User: Which surface does my minibinder cover on this response regulator from Oscillatoriales?

Target: MPETILVIEDDYGTRTCLSDFLEDQFIVITAADGARGLQLSREALPDLIICDIDMPYLNGYQVLEQLRADINTANIPFIFLSAHASQDKISLAAQMGADDYLIKPIKLTQLLAIIQSRLKKKQLILV

Starting binder: NEEEKKENKFYKRLYKEVRERFEEFKEKYGPALGLNEEEAERAFRPIARAIIRRRLKKFKEAQ

In silico complex, binder last:
Amino acid sequence: MPETILVIEDDYGTRTCLSDFLEDQFIVITAADGARGLQLSREALPDLIICDIDMPYLNGYQVLEQLRADINTANIPFIFLSAHASQDKISLAAQMGADDYLIKPIKLTQLLAIIQSRLKKKQLILV
Amino acid sequence: NEEEKKENKFYKRLYKEVRERFEEFKEKYGPALGLNEEEAERAFRPIARAIIRRRLKKFKEAQ
């Protein structure tokens, strides 16, 4: 079975482009907001999560914080998407346990390479 | 550099186009077909796929 990727992103264009591209190699599930993203994370236990930071109500930092606090989701590789390249925000994301921080606009082939790298690392640890 | 700027412009335009085309689809067909958001997304998916695949192919060939 292919690995499952969860994409949490409120912008339809970004969410749909990422999903369509990744579906060639992965099972992709999507959420249009942070609350739905948390729900799907806990229900589906995806192999990797891609999450936008700048979402209304429950932002990406809050999503990551809650996932890292739950033993069942705490180790899922988590990649932030952000419109802003700020060293302070990148450092904060890493301190909170994010595995990568990608700057929009997302380059799809770059994203695929990062996903594959993180999933390969996960496999080696389990063996 | 110029190659990175070109790639950034392409993806920014692609994501914007897919969003805008979906909004146009909803405005044109949503009320007439009685589609909620989820139904509209599902109905638009084949169109979105065609746009995405065509734009990506043309961009790669131009490189």

Reply: Its two helices cover a target helix bearing both nonpolar and charged side chains, plus a neighboring loop and the start of another helix. All structures and binding effects here are computed estimates, untested by experiment.

User: Binder Phe22 rests against target Tyr12. How does binding shift, if at all, with Phe22 to Ile?

Reply: It shifts sharply downward in the prediction, and no reliable bound arrangement emerges. Isoleucine probably cannot replace the broad contact between two aromatic rings. The starting design remains the baseline.

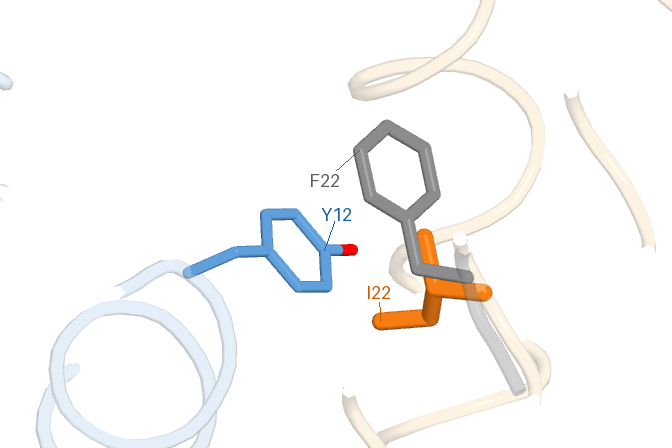
Phe22 to Ile overlaid on the baseline pose near target Tyr12, with the old side chain gray, the new one orange and target residues blue. Only one of the repeated predictions is pictured each time, with dashes for its possible hydrogen bonds; some don't hold up in repeat predictions, and the text doesn't count them.

User: Binder Lys12 touches target Pro105. What's the verdict on Lys12 to Arg?

Reply: Favorable: stronger predicted binding. Arginine touches the same proline, so the contacts alone don't explain the gain. This candidate becomes the baseline.

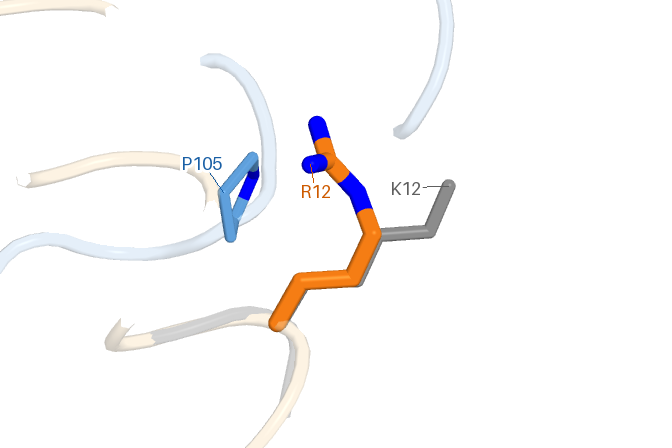
Lys12 to Arg beside target Pro105.

User: Binder Arg49 forms salt bridges with target Asp20 and Glu23. Up, down or flat for Arg49 to Glu?

Reply: Down, as modeled. Glutamate puts negative charge near both acids, which likely repel it. Binder Ile52 also loses contact with target Asp20, and binder Arg53 its bridge to target Asp24. Arg49 stays.

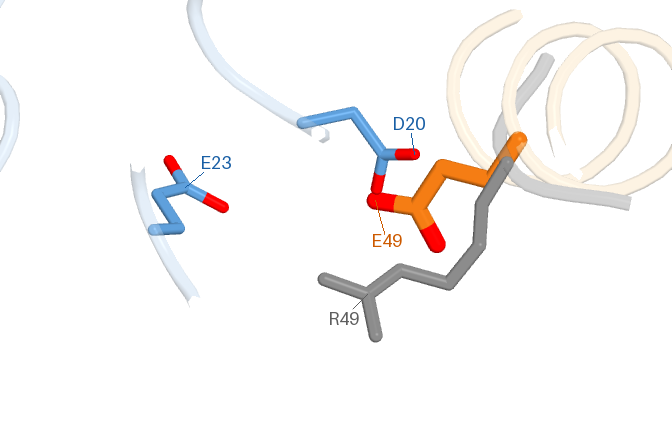
Arg49 to Glu near target Asp20 and Glu23.

User: Binder Leu14 lies against target Cys17. Is Leu14 to Arg a downgrade?

Reply: Yes, a large predicted downgrade, with no dependable placement of the binder. A charged group probably fits poorly at this nonpolar contact, and leucine is kept.

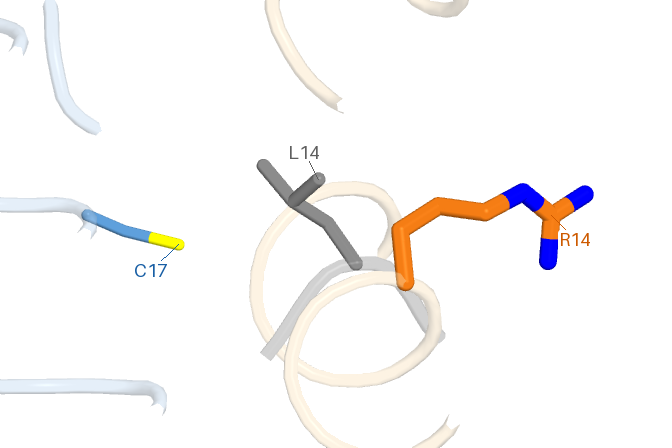
Leu14 to Arg overlaid on the baseline pose near target Cys17.

User: Binder Leu56 meets target Leu108. How does binding shift with Leu56 to Arg?

Reply: It is expected to shift downward. Arginine keeps that contact and reaches target Phe21, but packing is lost between binder Tyr15 and target Leu18, and between binder Arg49 and target Asp20. Charge among hydrophobic neighbors may cost more than the added contact returns. Leu56 stays.

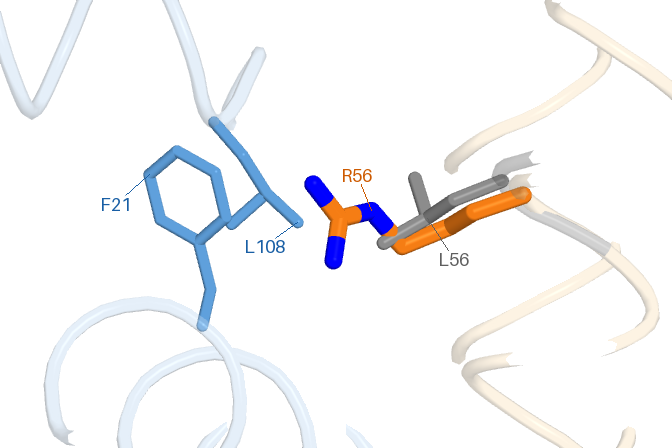
Leu56 to Arg beside target Phe21 and Leu108.

User: Binder Glu41 touches target Tyr12 and forms a salt bridge with target Arg15. What's the verdict on Glu41 to Arg?

Reply: Unfavorable: much weaker predicted binding. The Tyr12 contact survives, but positive charge now sits near Arg15, suggesting repulsion. Binder Val18 gains contact with target Thr16, while binder Arg45 loses its contacts with target Thr16 and Ser19. Glutamate is kept.

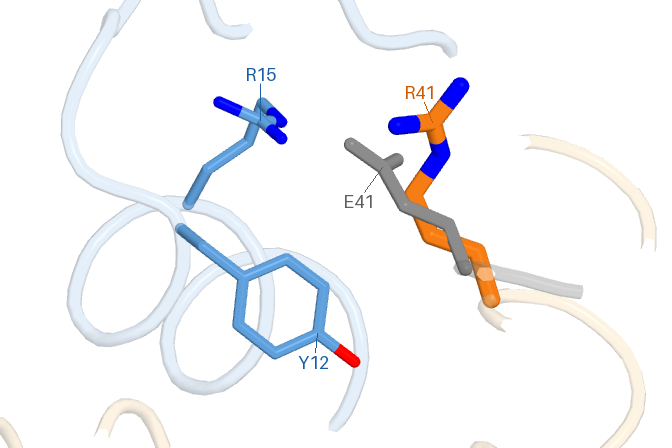
Glu41 to Arg near target Tyr12 and Arg15.

User: Binder Arg12 touches target Pro105, and binder Glu41 meets target Tyr12 and Arg15. Binder Tyr15 nestles among target Gly13, Thr14, Cys17, Leu18, Pro105 and Ile106, hydrogen bonding to the Ile106 backbone. Up, down or flat for Arg12 to Gln, Tyr15 to Ser and Glu41 to Asp together?

Reply: Far down in the prediction, without a convincing complex. Losing the tyrosine ring is a plausible cause, though the substitutions cannot be separated here. None is kept.

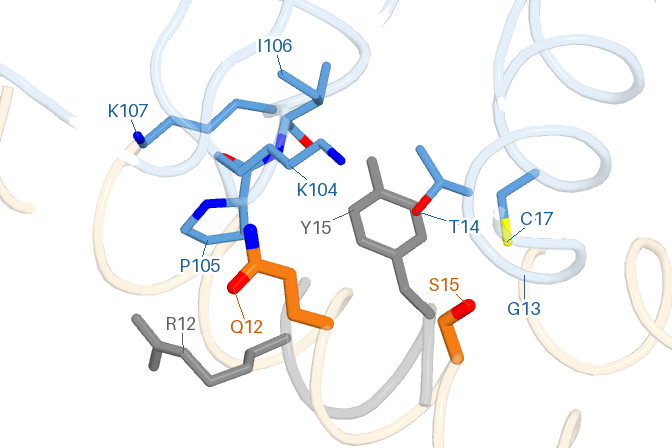
Tyr15 to Ser and Arg12 to Gln overlaid on the baseline pose near target Gly13, Cys17, Pro105 and Ile106.

User: Binder Glu7 lies against target Lys107, Glu41 pairs with target Arg15, and Ala48 only grazes target Tyr12 and Thr16. Is combining Glu7 to Phe, Glu41 to Phe and Ala48 to Glu a downgrade?

Reply: Yes, a severe computed downgrade, leaving the binder's position uncertain. Removing a salt bridge or crowding the alanine's site could each contribute. The baseline holds.

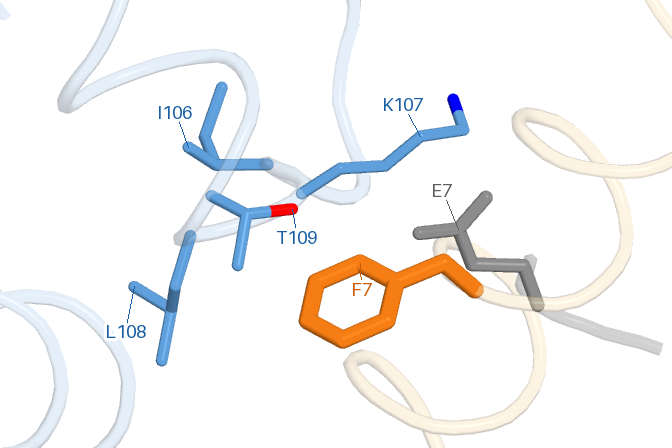
Glu7 to Phe overlaid on the baseline pose near target Ile106, Lys107, Leu108 and Thr109.

User: Binder Tyr15 spans the target's Cys17 helix and Ile106 loop. How does binding shift with Tyr15 to Gly alone?

Reply: Predicted binding drops steeply, and no trustworthy pose results. Glycine offers neither ring nor hydroxyl and tends to loosen helices, all of which probably matter. Tyrosine stays.

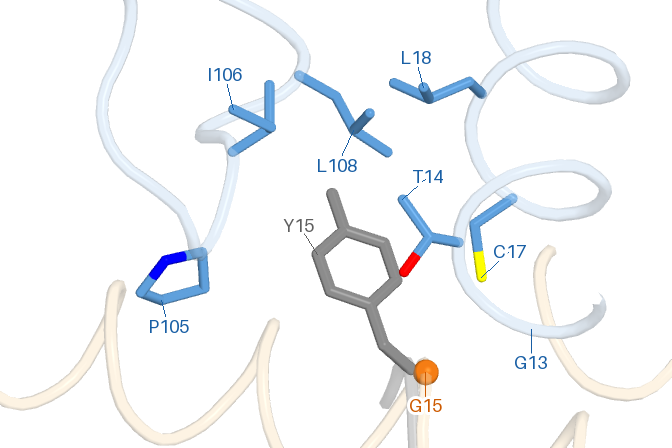
Tyr15 to Gly among target Gly13, Thr14, Cys17, Leu18, Pro105 and Ile106.

User: Binder Ala50 makes no consistent target contact. What's the verdict on Ala50 to Pro?

Reply: Favorable: stronger modeled binding. Proline makes no consistent contact either, but target Thr16 now touches binder Val18 and no longer binder Arg45. Proline often bends helices and might adjust the fit, though the contacts offer no clear explanation. This candidate is the new baseline.

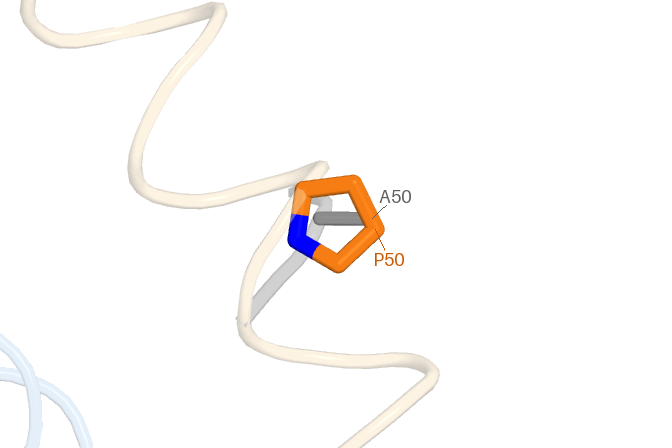
Ala50 to Pro, with no target residue close enough to draw.

User: Binder Tyr15 still sits against the target helix and hydrogen bonds to the target's Ile106 backbone. Up, down or flat for Tyr15 to Met?

Reply: Far down, as computed, with no reliable bound structure. Flexible hydrophobic bulk seems insufficient, suggesting that the site needs the ring's shape, its hydroxyl or both. Tyrosine is retained.

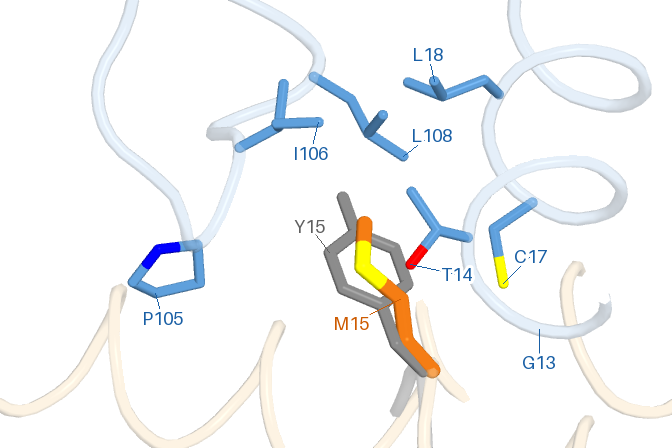
Tyr15 to Met among target Gly13, Thr14, Cys17, Leu18 and Ile106.

User: Binder Glu7 touches target Lys107, Tyr15 bonds to target Ile106, and Arg53 bridges to target Asp20 and Asp24. Is a candidate with Glu7 to Gln, Tyr15 to Ser and Arg53 to Lys a downgrade?

Reply: Yes, a large one in the prediction, and the binder cannot be placed with confidence. That fits the earlier tyrosine replacements, but leaves the other substitutions' effects unknown. The baseline is unchanged.

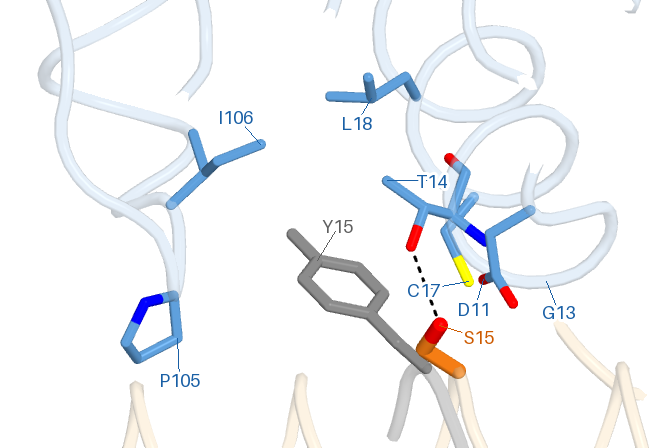
Tyr15 to Ser near target Asp11, Gly13, Cys17 and Ile106.

User: Binder Tyr11 lies across target Pro105, Lys107 and Leu108, hydrogen bonding to the Leu108 backbone. How does binding shift with Tyr11 to Gln?

Reply: It is predicted to fall sharply, with no well-defined complex. Glutamine can form hydrogen bonds but probably cannot cover this stretch as a ring does. Tyr11 stays.

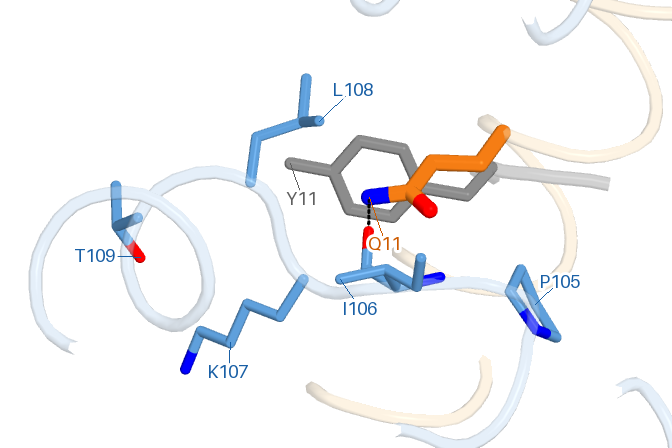
Tyr11 to Gln beside target Pro105, Lys107 and Leu108.

User: Binder Asn8 touches target Pro105 and hydrogen bonds to target Lys107, while binder Arg13 and Glu17 have no lasting target contacts. What's the verdict on Asn8 to Ala, Arg13 to Glu and Glu17 to Leu?

Reply: Favorable: stronger expected binding. Alanine still touches Pro105, although the bond to Lys107 disappears, as does binder Tyr11's bond to target Leu108. The contacts don't explain the gain. The binder's first helix may be steadier, but no single substitution can take the credit. All three enter the baseline.

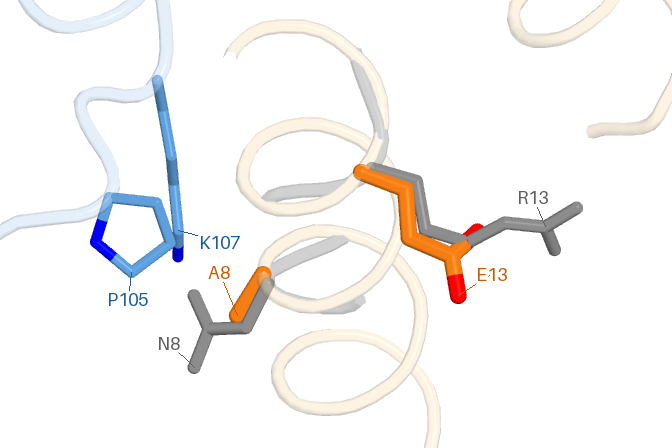
Asn8 to Ala and Arg13 to Glu, with target Pro105 and Lys107.

User: Binder Arg12 touches target Pro105, Arg19 forms a salt bridge with target Asp11, and Ile52 meets target Thr16, Cys17 and Asp20. Up, down or flat for Arg12 to Lys, Arg19 to His and Ile52 to Thr?

Reply: Down by a wide predicted margin. Lysine keeps the Pro105 contact, histidine only brushes target Asp11, Tyr12 and Gly13, and threonine retains Cys17 and Asp20 but loses Thr16. The missing bridge, reduced packing and reversal of an earlier gain may all contribute. None carries forward.

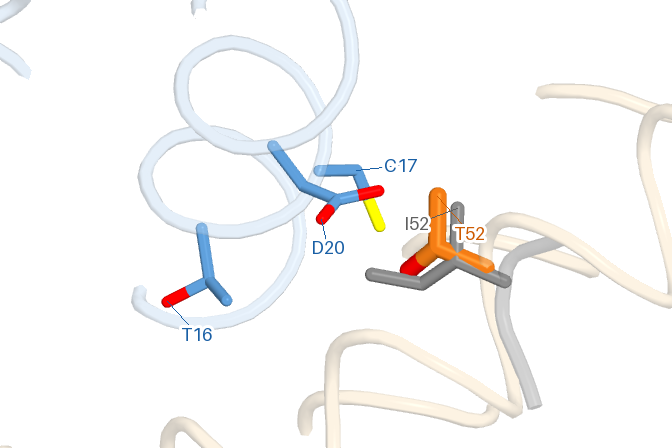
Ile52 to Thr beside target Thr16, Cys17 and Asp20.

User: Binder Glu7 touches target Lys107, Val18 sits against target Tyr12, Gly13, Thr16 and Cys17, and Glu41 pairs with target Arg15. Is combining Glu7 to Lys, Val18 to Gln and Glu41 to Ala a downgrade?

Reply: Yes, a major modeled downgrade, with no credible pose. Like charges near Lys107, a polar group at valine's snug site and a lost salt bridge are all possible causes. The baseline stands.

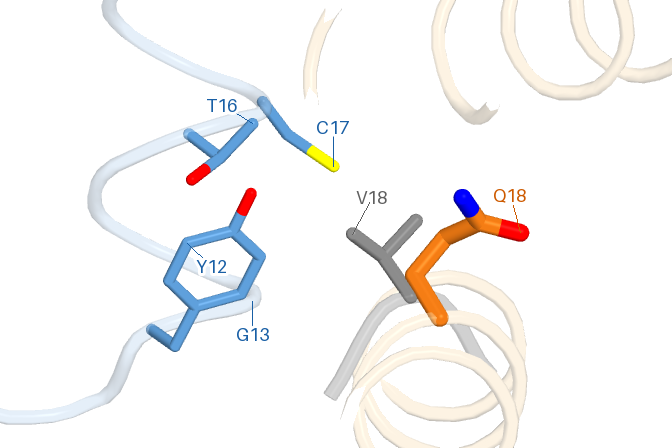
Val18 to Gln overlaid on the baseline pose near target Tyr12, Gly13, Thr16 and Cys17.

User: Which design is best overall?

Reply: The one carrying Asn8 to Ala, Lys12 to Arg, Arg13 to Glu, Glu17 to Leu and Ala50 to Pro. Its predicted binding is far better than the starting design's, and its interface is modeled with confidence.

Final binder: NEEEKKEAKFYRELYKLVRERFEEFKEKYGPALGLNEEEAERAFRPIARPIIRRRLKKFKEAQ

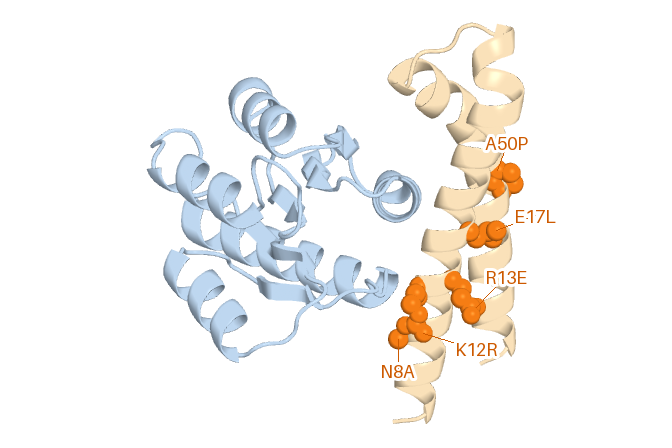
The whole final complex, with the target pale blue, the binder pale orange and side chains that differ from the start as orange spheres.

User: What does this target want from a binder?

Reply: The predictions favor an aromatic and nonpolar center. On the binder, that means Tyr15 between the target's helix and loop, Tyr11 against target Lys107 and Leu108, Phe22 against target Tyr12, and Leu14 and Leu56 against target Cys17 and Leu108. Binder Val18, Phe44 and Ile52 complete this surface, though none is varied alone.

Around it, they favor complementary charges: binder Glu41 facing target Arg15, and binder Arg49 facing target Asp20. Binder Arg19, Arg45 and Arg53 also pair with target acids, with less direct evidence of their value. Arg12 and Pro50 each improve the binder's predicted binding, as do Ala8, Glu13 and Leu17 as a group, so positions outside the interface deserve attention too.

The predictions argue against replacing the binder's rings at positions 11, 15 and 22 with nonaromatic side chains, putting arginine at its leucine contacts, or reversing the charges at positions 41 and 49.